User: What chemical problem does this site on a redoxin domain-containing protein from Flavobacteriia pose for an antibody Fv?

Target: MQPTKLDKQLFLELIHDFENLRQWVYKGNKPAIIHFTAEWCAPCNEMRERLQKLAVEYNGAVEFYEVNVDEEEELAIEFGIVNIPSVLFIPEHGEPMMQPGPVAEQVLKGVIDKVLLELFRSAG

Starting Fv: VH: DVKLVESGGGLVKPGGSLKLSCAASGFTFERYWMSWVRQTPEKRLEWVAIILFAGDDTYYSDSVKGRFTISRDNAKNTLYLQMSSLKSEDTAMYYCTRPSGPVGSFSTQKYWGQGTSVTVSS VL: DIQMTQSPASLSASVGETVTITCRASGNIRRLLAWYQQKQGKSPQLLVYNANRLADGVPSRFSGSGSGTQYSLKINSLQPEDFGSYYCQHSYTLPSTFGGGTKLEIK

Co-folded model of the target and the binder:
Amino acid sequence: MQPTKLDKQLFLELIHDFENLRQWVYKGNKPAIIHFTAEWCAPCNEMRERLQKLAVEYNGAVEFYEVNVDEEEELAIEFGIVNIPSVLFIPEHGEPMMQPGPVAEQVLKGVIDKVLLELFRSAG
Amino acid sequence: DVKLVESGGGLVKPGGSLKLSCAASGFTFERYWMSWVRQTPEKRLEWVAIILFAGDDTYYSDSVKGRFTISRDNAKNTLYLQMSSLKSEDTAMYYCTRPSGPVGSFSTQKYWGQGTSVTVSS
Amino acid sequence: DIQMTQSPASLSASVGETVTITCRASGNIRRLLAWYQQKQGKSPQLLVYNANRLADGVPSRFSGSGSGTQYSLKINSLQPEDFGSYYCQHSYTLPSTFGGGTKLEIK
């Protein structure tokens, strides 16, 4: 399970049109995760492996994407990426959340279960 | 509506301790980074600390690192700042903030409380 | 740490005038810059993020610009409610730092 690589054009088409909108409007129909990464980033390799494992485990319930910050400088600027790896969590409804730095697998699963899929949601 | 209400400020002597609280409502608290920003009597704004949504990762400005601890209780929708070894330069209005996060900058403060005043005076 | 130098420190202008406030960063902040307005006795309020993007609900008479180390906030056709203090902030590195502020007084 390899993540879909996003360039700027695909991001505008699949995720959010930040060129024409002043507020977040997610275009997808299921939650997503975007991994901001680069070839030179050693911790990103482990992060990539964790995300590939989770992509299989969640069986398509969450879309997995990757952005190379060296190739997609405008996307990195748009999201304020100053550290890699960074992970953007995109719920189906509402605003996304950015997590800078490496994320442990159990934290990734917790965010997927509680925030993206809302499996243990409390009112509020 | 997003609401942030700080409390726990007051007058304290140098070397003392104080714990600030921020009660949050109007949003799903556990989904958001939370931070503290302070404003000195000279009206300078200074970022103090940030805590990620699960509470596992915290970041501090150099001026407070080792003396202040940011924490959160997601079951109570409450953000905390434990301040220790207080100095006169810690005198400020302390604001609880929620960043925007979705596009542009995750450390930009979109929502602010009214603030709680801390005075460190011998 | 990246330092923000904001100028002028204070400014007086009449309703209807156009004013410009500037911030200089001690290093390239790659347009990761925000502007805040603070009215007396109130908390800061976000005006601009990413150098030139207006926050929701902000009037179009406000505009931000800049790149690299030089950034500006422009307020066209000043209104009485624009009185207060203005701050820039970079979000390129931690710690995120603010400019020293500009006090805008309406004549």

Model: The surface mixes glutamates with hydrophobic side chains, so a binder must cover greasy patches without burying charges unpaired. Every structure and outcome here is computed, not measured. Numbering runs sequentially along each chain, not by an antibody scheme.

User: Judge the first step, light-chain Ser91Gly: does predicted binding drop?

Model: Yes, it drops. Ser91 in CDR-L3 only grazes target Val82, and the variant has no reliably modelled complex. Glycine may loosen the loop, but the contacts do not settle this. The starting design remains the reference, meaning the best so far.

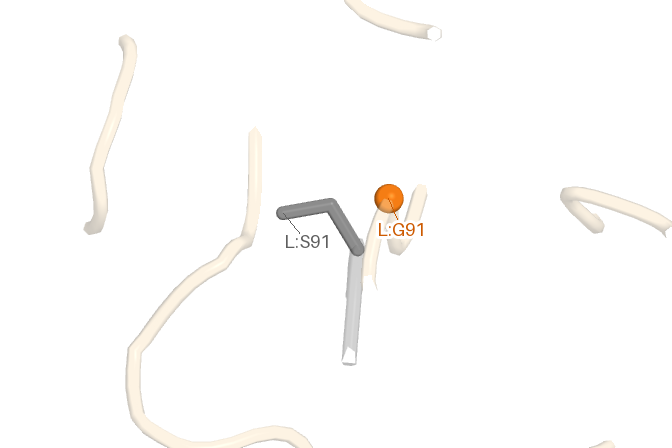
Light-chain Ser91Gly, with the old side chain gray, the new one orange and no target residue (blue in these close-ups) near enough to draw. Each close-up shows one of several predicted models, with close polar atoms joined by dashes; the description keeps to bonds found in a majority of the models.

User: Does heavy-chain Ala54Leu bring about stronger binding than the reference?

Model: Yes, much stronger binding is predicted. Alanine at this CDR-H2 position makes no lasting contact, whereas leucine rests against target Gln99 and Val107. Its longer nonpolar side chain probably covers surface that a methyl group cannot reach. This variant becomes the reference.

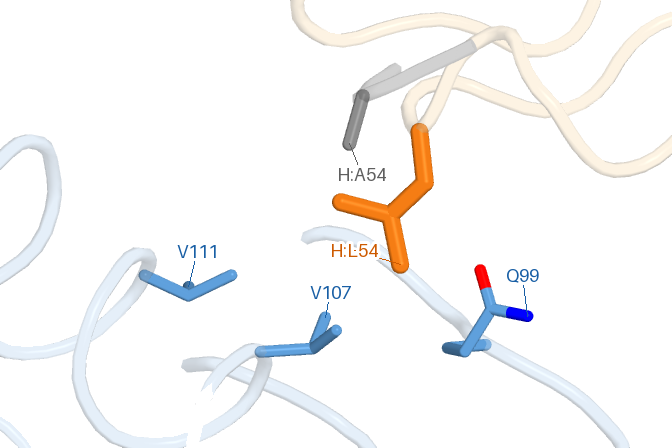
Heavy-chain Ala54Leu with target Gln99, Val107 and Val111.

User: Is heavy-chain Phe106Tyr predicted to strengthen or weaken binding?

Model: Neither; predicted binding stays about the same. Phe106 in CDR-H3 lies against target Leu88 and Met98, while tyrosine keeps no consistent contact. The contacts do not explain why that loss costs so little. Phenylalanine stays.

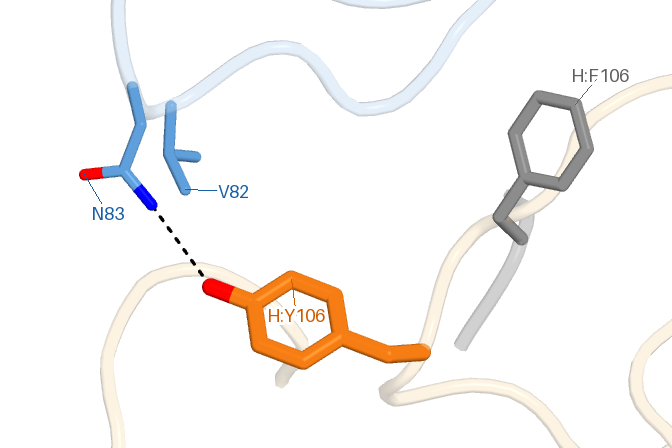
Heavy-chain Phe106Tyr with target Val82 and Asn83, the old binder superimposed on the new model.

User: Can you tell me whether binding gets worse or better with light-chain Tyr92Leu?

Model: Much worse, by prediction. The CDR-L3 tyrosine leans on target Val82, and with leucine the Fv cannot be placed with confidence. Hydrophobicity alone seems insufficient; the broad ring may matter. Tyrosine stays.

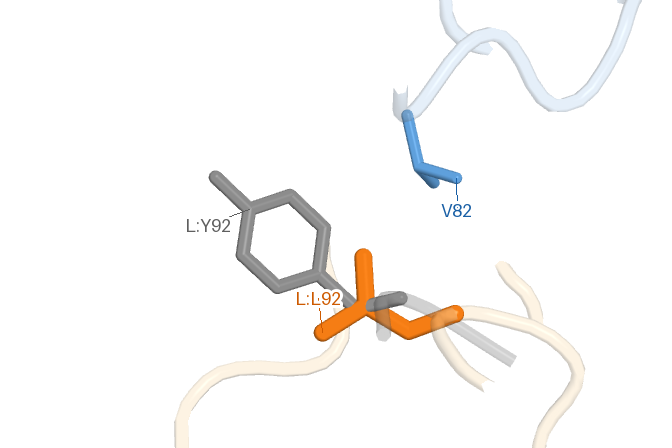
Light-chain Tyr92Leu with target Val82.

User: Is heavy-chain Pro102Gly tolerated without loss of affinity?

Model: Yes, and predicted affinity even improves greatly. Proline in CDR-H3 presses on target Trp24, Phe79, Glu95 and Pro96; glycine only brushes Trp24, Phe79 and Pro96. Elsewhere, heavy-chain Tyr32 now meets target Glu95, and light-chain Arg53 gains a salt bridge to target Glu74. Removing the rigid ring may let the whole Fv settle better. The reference now carries Ala54Leu + Pro102Gly in its heavy chain.

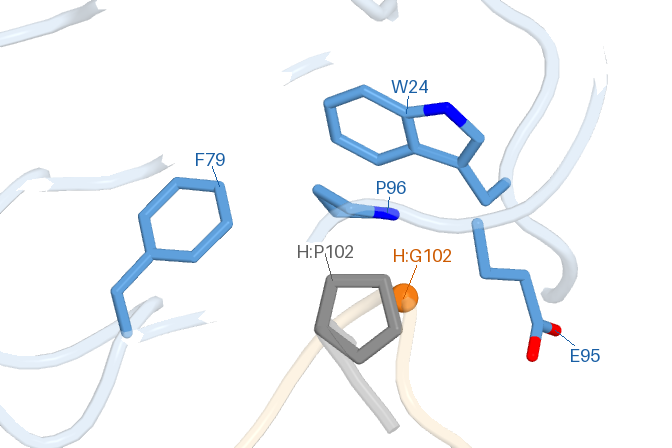
Heavy-chain Pro102Gly with target Trp24, Phe79, Glu95 and Pro96.

User: If the binder carried heavy-chain Leu54Thr, would its binding get stronger?

Model: No, it would be expected to weaken sharply. Leucine sits against target Gln99, while the shorter, more polar threonine merely skims target Val107. Heavy-chain Tyr32 also leaves target Glu95, and light-chain Arg53 loses target Glu74. As with alanine, reach seems to be lacking. Leucine stays.

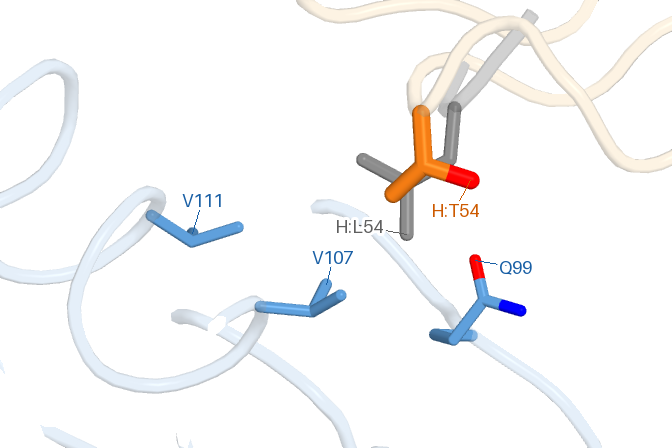
Heavy-chain Leu54Thr with target Gln99, Val107 and Val111.

User: Judge heavy-chain Val103Pro: does predicted binding drop?

Model: No, it holds roughly steady. This CDR-H3 valine lightly touches target His16, Arg22 and Trp24. Proline nestles against target His16, Trp24, Glu78 and Phe79, but the bridge from light-chain Arg53 to target Glu74 disappears. Gain and loss may cancel, and the reference is unchanged.

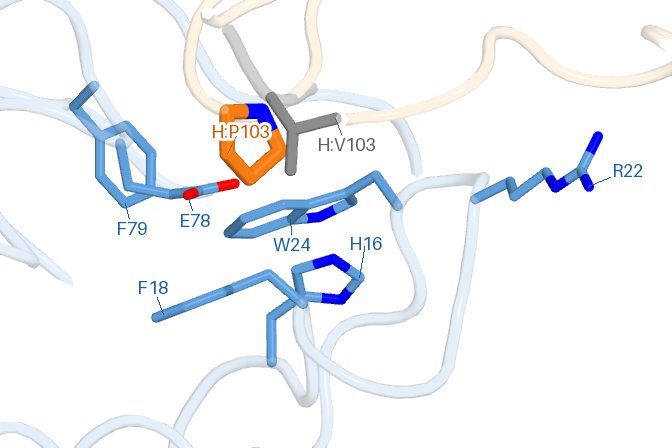
Heavy-chain Val103Pro with target His16, Phe18, Arg22, Trp24, Glu78 and Phe79.

User: Does heavy-chain Leu54Pro bring about stronger binding than the reference?

Model: No, predicted binding weakens greatly. Leucine's packing on target Gln99 dwindles to a faint touch. Heavy-chain Arg31 loses its hydrogen bond to the backbone of target His93, and heavy-chain Tyr32 leaves target Glu95. Like alanine and threonine, proline probably falls short, and it may also distort the loop. Leucine stays.

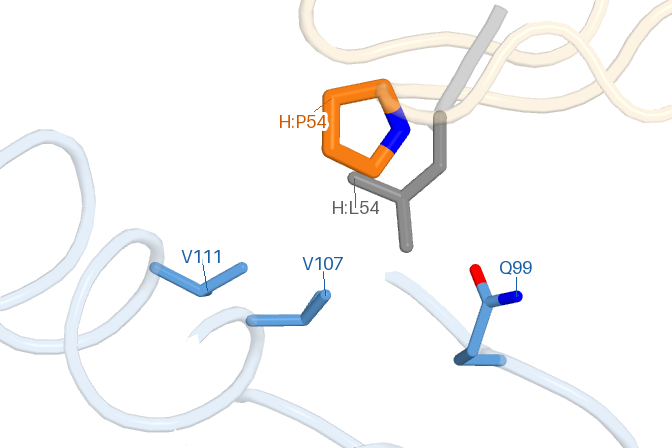
Heavy-chain Leu54Pro with target Gln99, Val107 and Val111.

User: Is light-chain Arg53Val predicted to strengthen or weaken binding?

Model: It is predicted to weaken it greatly. Arg53 in CDR-L2 forms salt bridges with target Glu74 and Glu78, neighbours on a helix. Valine has neither the charge nor the length for that, and the variant's placement is uncertain. Arginine stays.

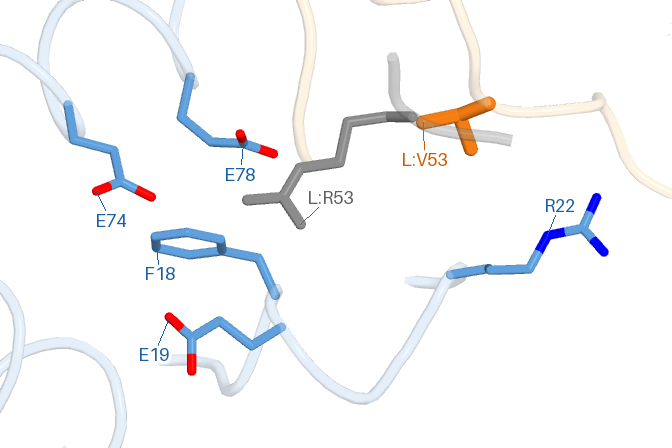
Light-chain Arg53Val with target Phe18, Glu19, Arg22, Glu74 and Glu78.

User: Can you tell me whether binding gets worse or better with heavy-chain Gly104Ser?

Model: Worse, the prediction suggests. Both residues make only glancing contact with target Glu78 and Phe79, so the contacts give no reason. CDR-H3 may need a backbone shape that glycine adopts more easily. Glycine stays.

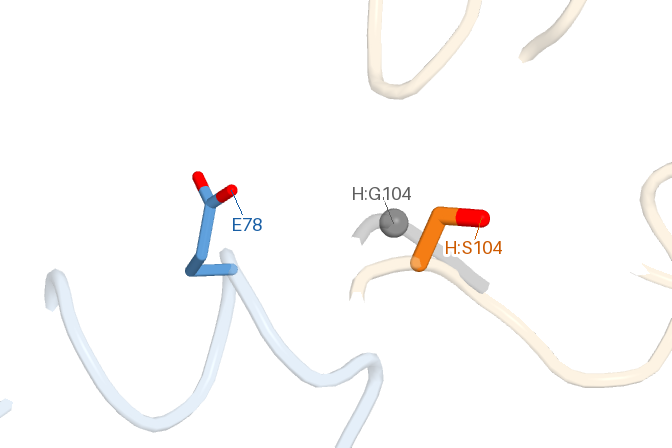
Heavy-chain Gly104Ser with target Glu78.

User: Is light-chain Ala55Lys tolerated without loss of affinity?

Model: No, predicted affinity falls. The backbone at this CDR-L2 position hydrogen-bonds to target Arg22 either way, and lysine adds no contact. A positive charge near that arginine could be unfavorable, though the contacts do not show it. Alanine stays.

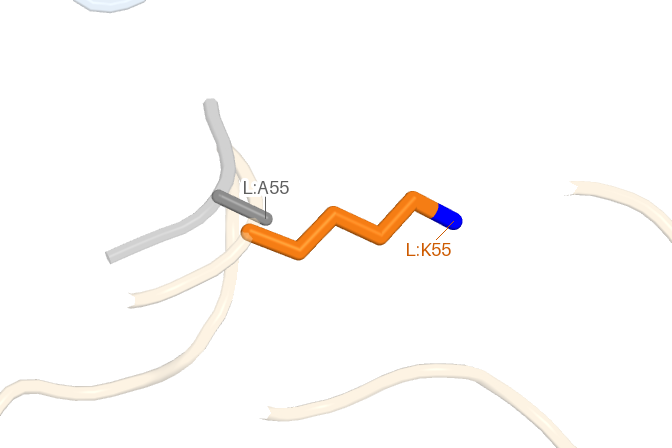
Light-chain Ala55Lys, with no target residue near enough to draw.

User: If the binder carried heavy-chain Phe53Thr, would its binding get stronger?

Model: No, it would be expected to weaken greatly. The CDR-H2 phenylalanine covers target Phe89, Met97, Met98 and Gln99, a largely hydrophobic strand surface. Threonine scarcely reaches the last three, and heavy-chain Arg31 loses both its hydrogen bond to target His93 and its salt bridge to target Glu118. The ring probably anchors this side of the interface, and it stays.

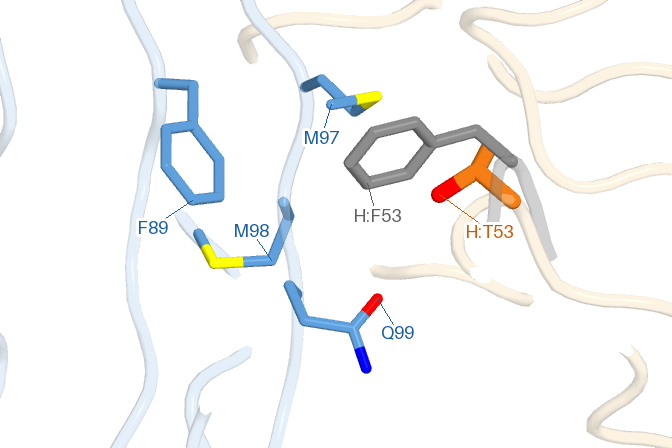
Heavy-chain Phe53Thr with target Phe89, Met97, Met98 and Gln99.

User: Judge heavy-chain Arg98Met: does predicted binding drop?

Model: Yes, it drops steeply. Arg98, at the base of CDR-H3, forms a salt bridge with target Glu95. Methionine is long but neutral and finds no stable contact, while heavy-chain Tyr32 also slips off Glu95. That points to the charge as what matters. Arginine stays.

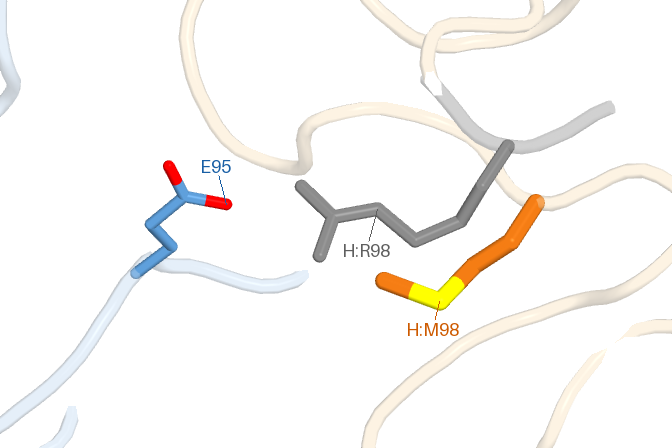
Heavy-chain Arg98Met with target Glu95.

User: Does light-chain Arg53Asn bring about stronger binding than the reference?

Model: No, far weaker binding is predicted. Arginine's bridges to target Glu74 and Glu78 are unavailable to asparagine, and no trustworthy arrangement emerges. Together with valine, this suggests that a short neutral residue cannot serve here, polar or not. Arginine stays.

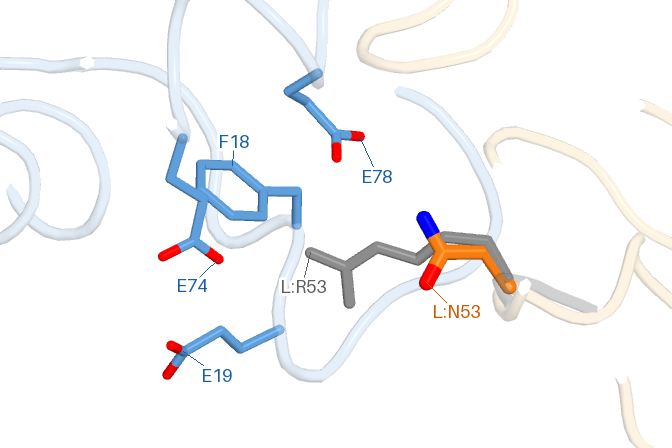
Light-chain Arg53Asn with target Phe18, Glu19, Glu74 and Glu78, the variant superimposed on the earlier design's model.

User: Is heavy-chain Gly101Lys predicted to strengthen or weaken binding?

Model: It is predicted to weaken it greatly. Glycine in CDR-H3 just grazes target Glu95 and Pro96; lysine packs against both, and heavy-chain Arg31 gains contact with target Pro91. However, target Arg22 loses its packing with light-chain Leu54 and its hydrogen bond to the backbone of light-chain Val58. The added bulk may tilt the Fv away on that side. Glycine stays.

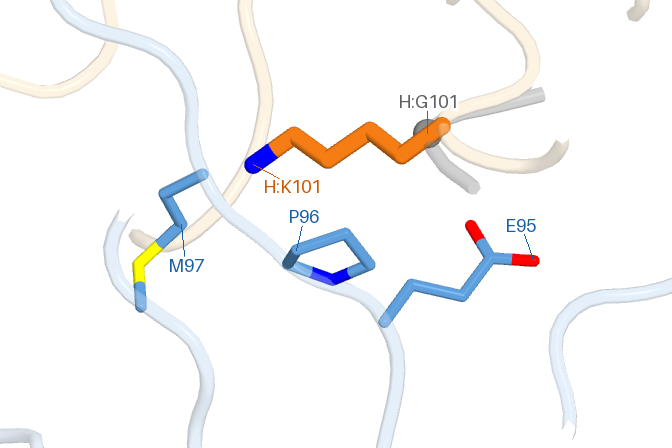
Heavy-chain Gly101Lys with target Glu95, Pro96 and Met97.

User: Which design comes out best?

Model: The one with heavy-chain Ala54Leu + Pro102Gly, which is predicted to bind far better than the start and has a confidently modelled interface.

Final Fv: VH: DVKLVESGGGLVKPGGSLKLSCAASGFTFERYWMSWVRQTPEKRLEWVAIILFLGDDTYYSDSVKGRFTISRDNAKNTLYLQMSSLKSEDTAMYYCTRPSGGVGSFSTQKYWGQGTSVTVSS VL: DIQMTQSPASLSASVGETVTITCRASGNIRRLLAWYQQKQGKSPQLLVYNANRLADGVPSRFSGSGSGTQYSLKINSLQPEDFGSYYCQHSYTLPSTFGGGTKLEIK

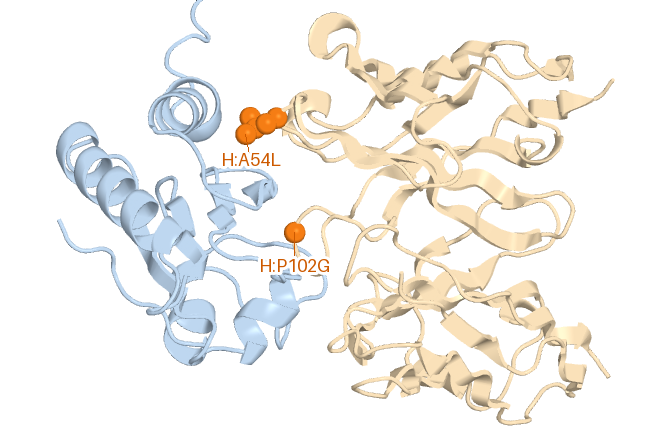
The whole final complex, with the target pale blue, the binder pale orange and side chains that differ from the start as orange spheres.

User: What does this target want from a binder?

Model: The predictions favor large nonpolar side chains over the target's strands: an aromatic ring at heavy-chain 53 and leucine's reach at heavy-chain 54. They favor arginine at heavy-chain 98 for target Glu95 and at light-chain 53 for target Glu74 and Glu78, along with tyrosine at light-chain 92 against target Val82. Heavy-chain Arg31 and Trp33 also contribute modelled contacts, but no replacement tests them.

In CDR-H3, glycine is favored at 101, 102 and 104, while 103 accepts valine or proline and 106 phenylalanine or tyrosine. The predictions argue against shrinking the hydrophobic anchors, neutralizing either tested arginine, or placing glycine at light-chain 91. They also disfavor lysine at light-chain 55 or heavy-chain 101, so positive charge seems useful only where it can form a salt bridge without crowding the interface.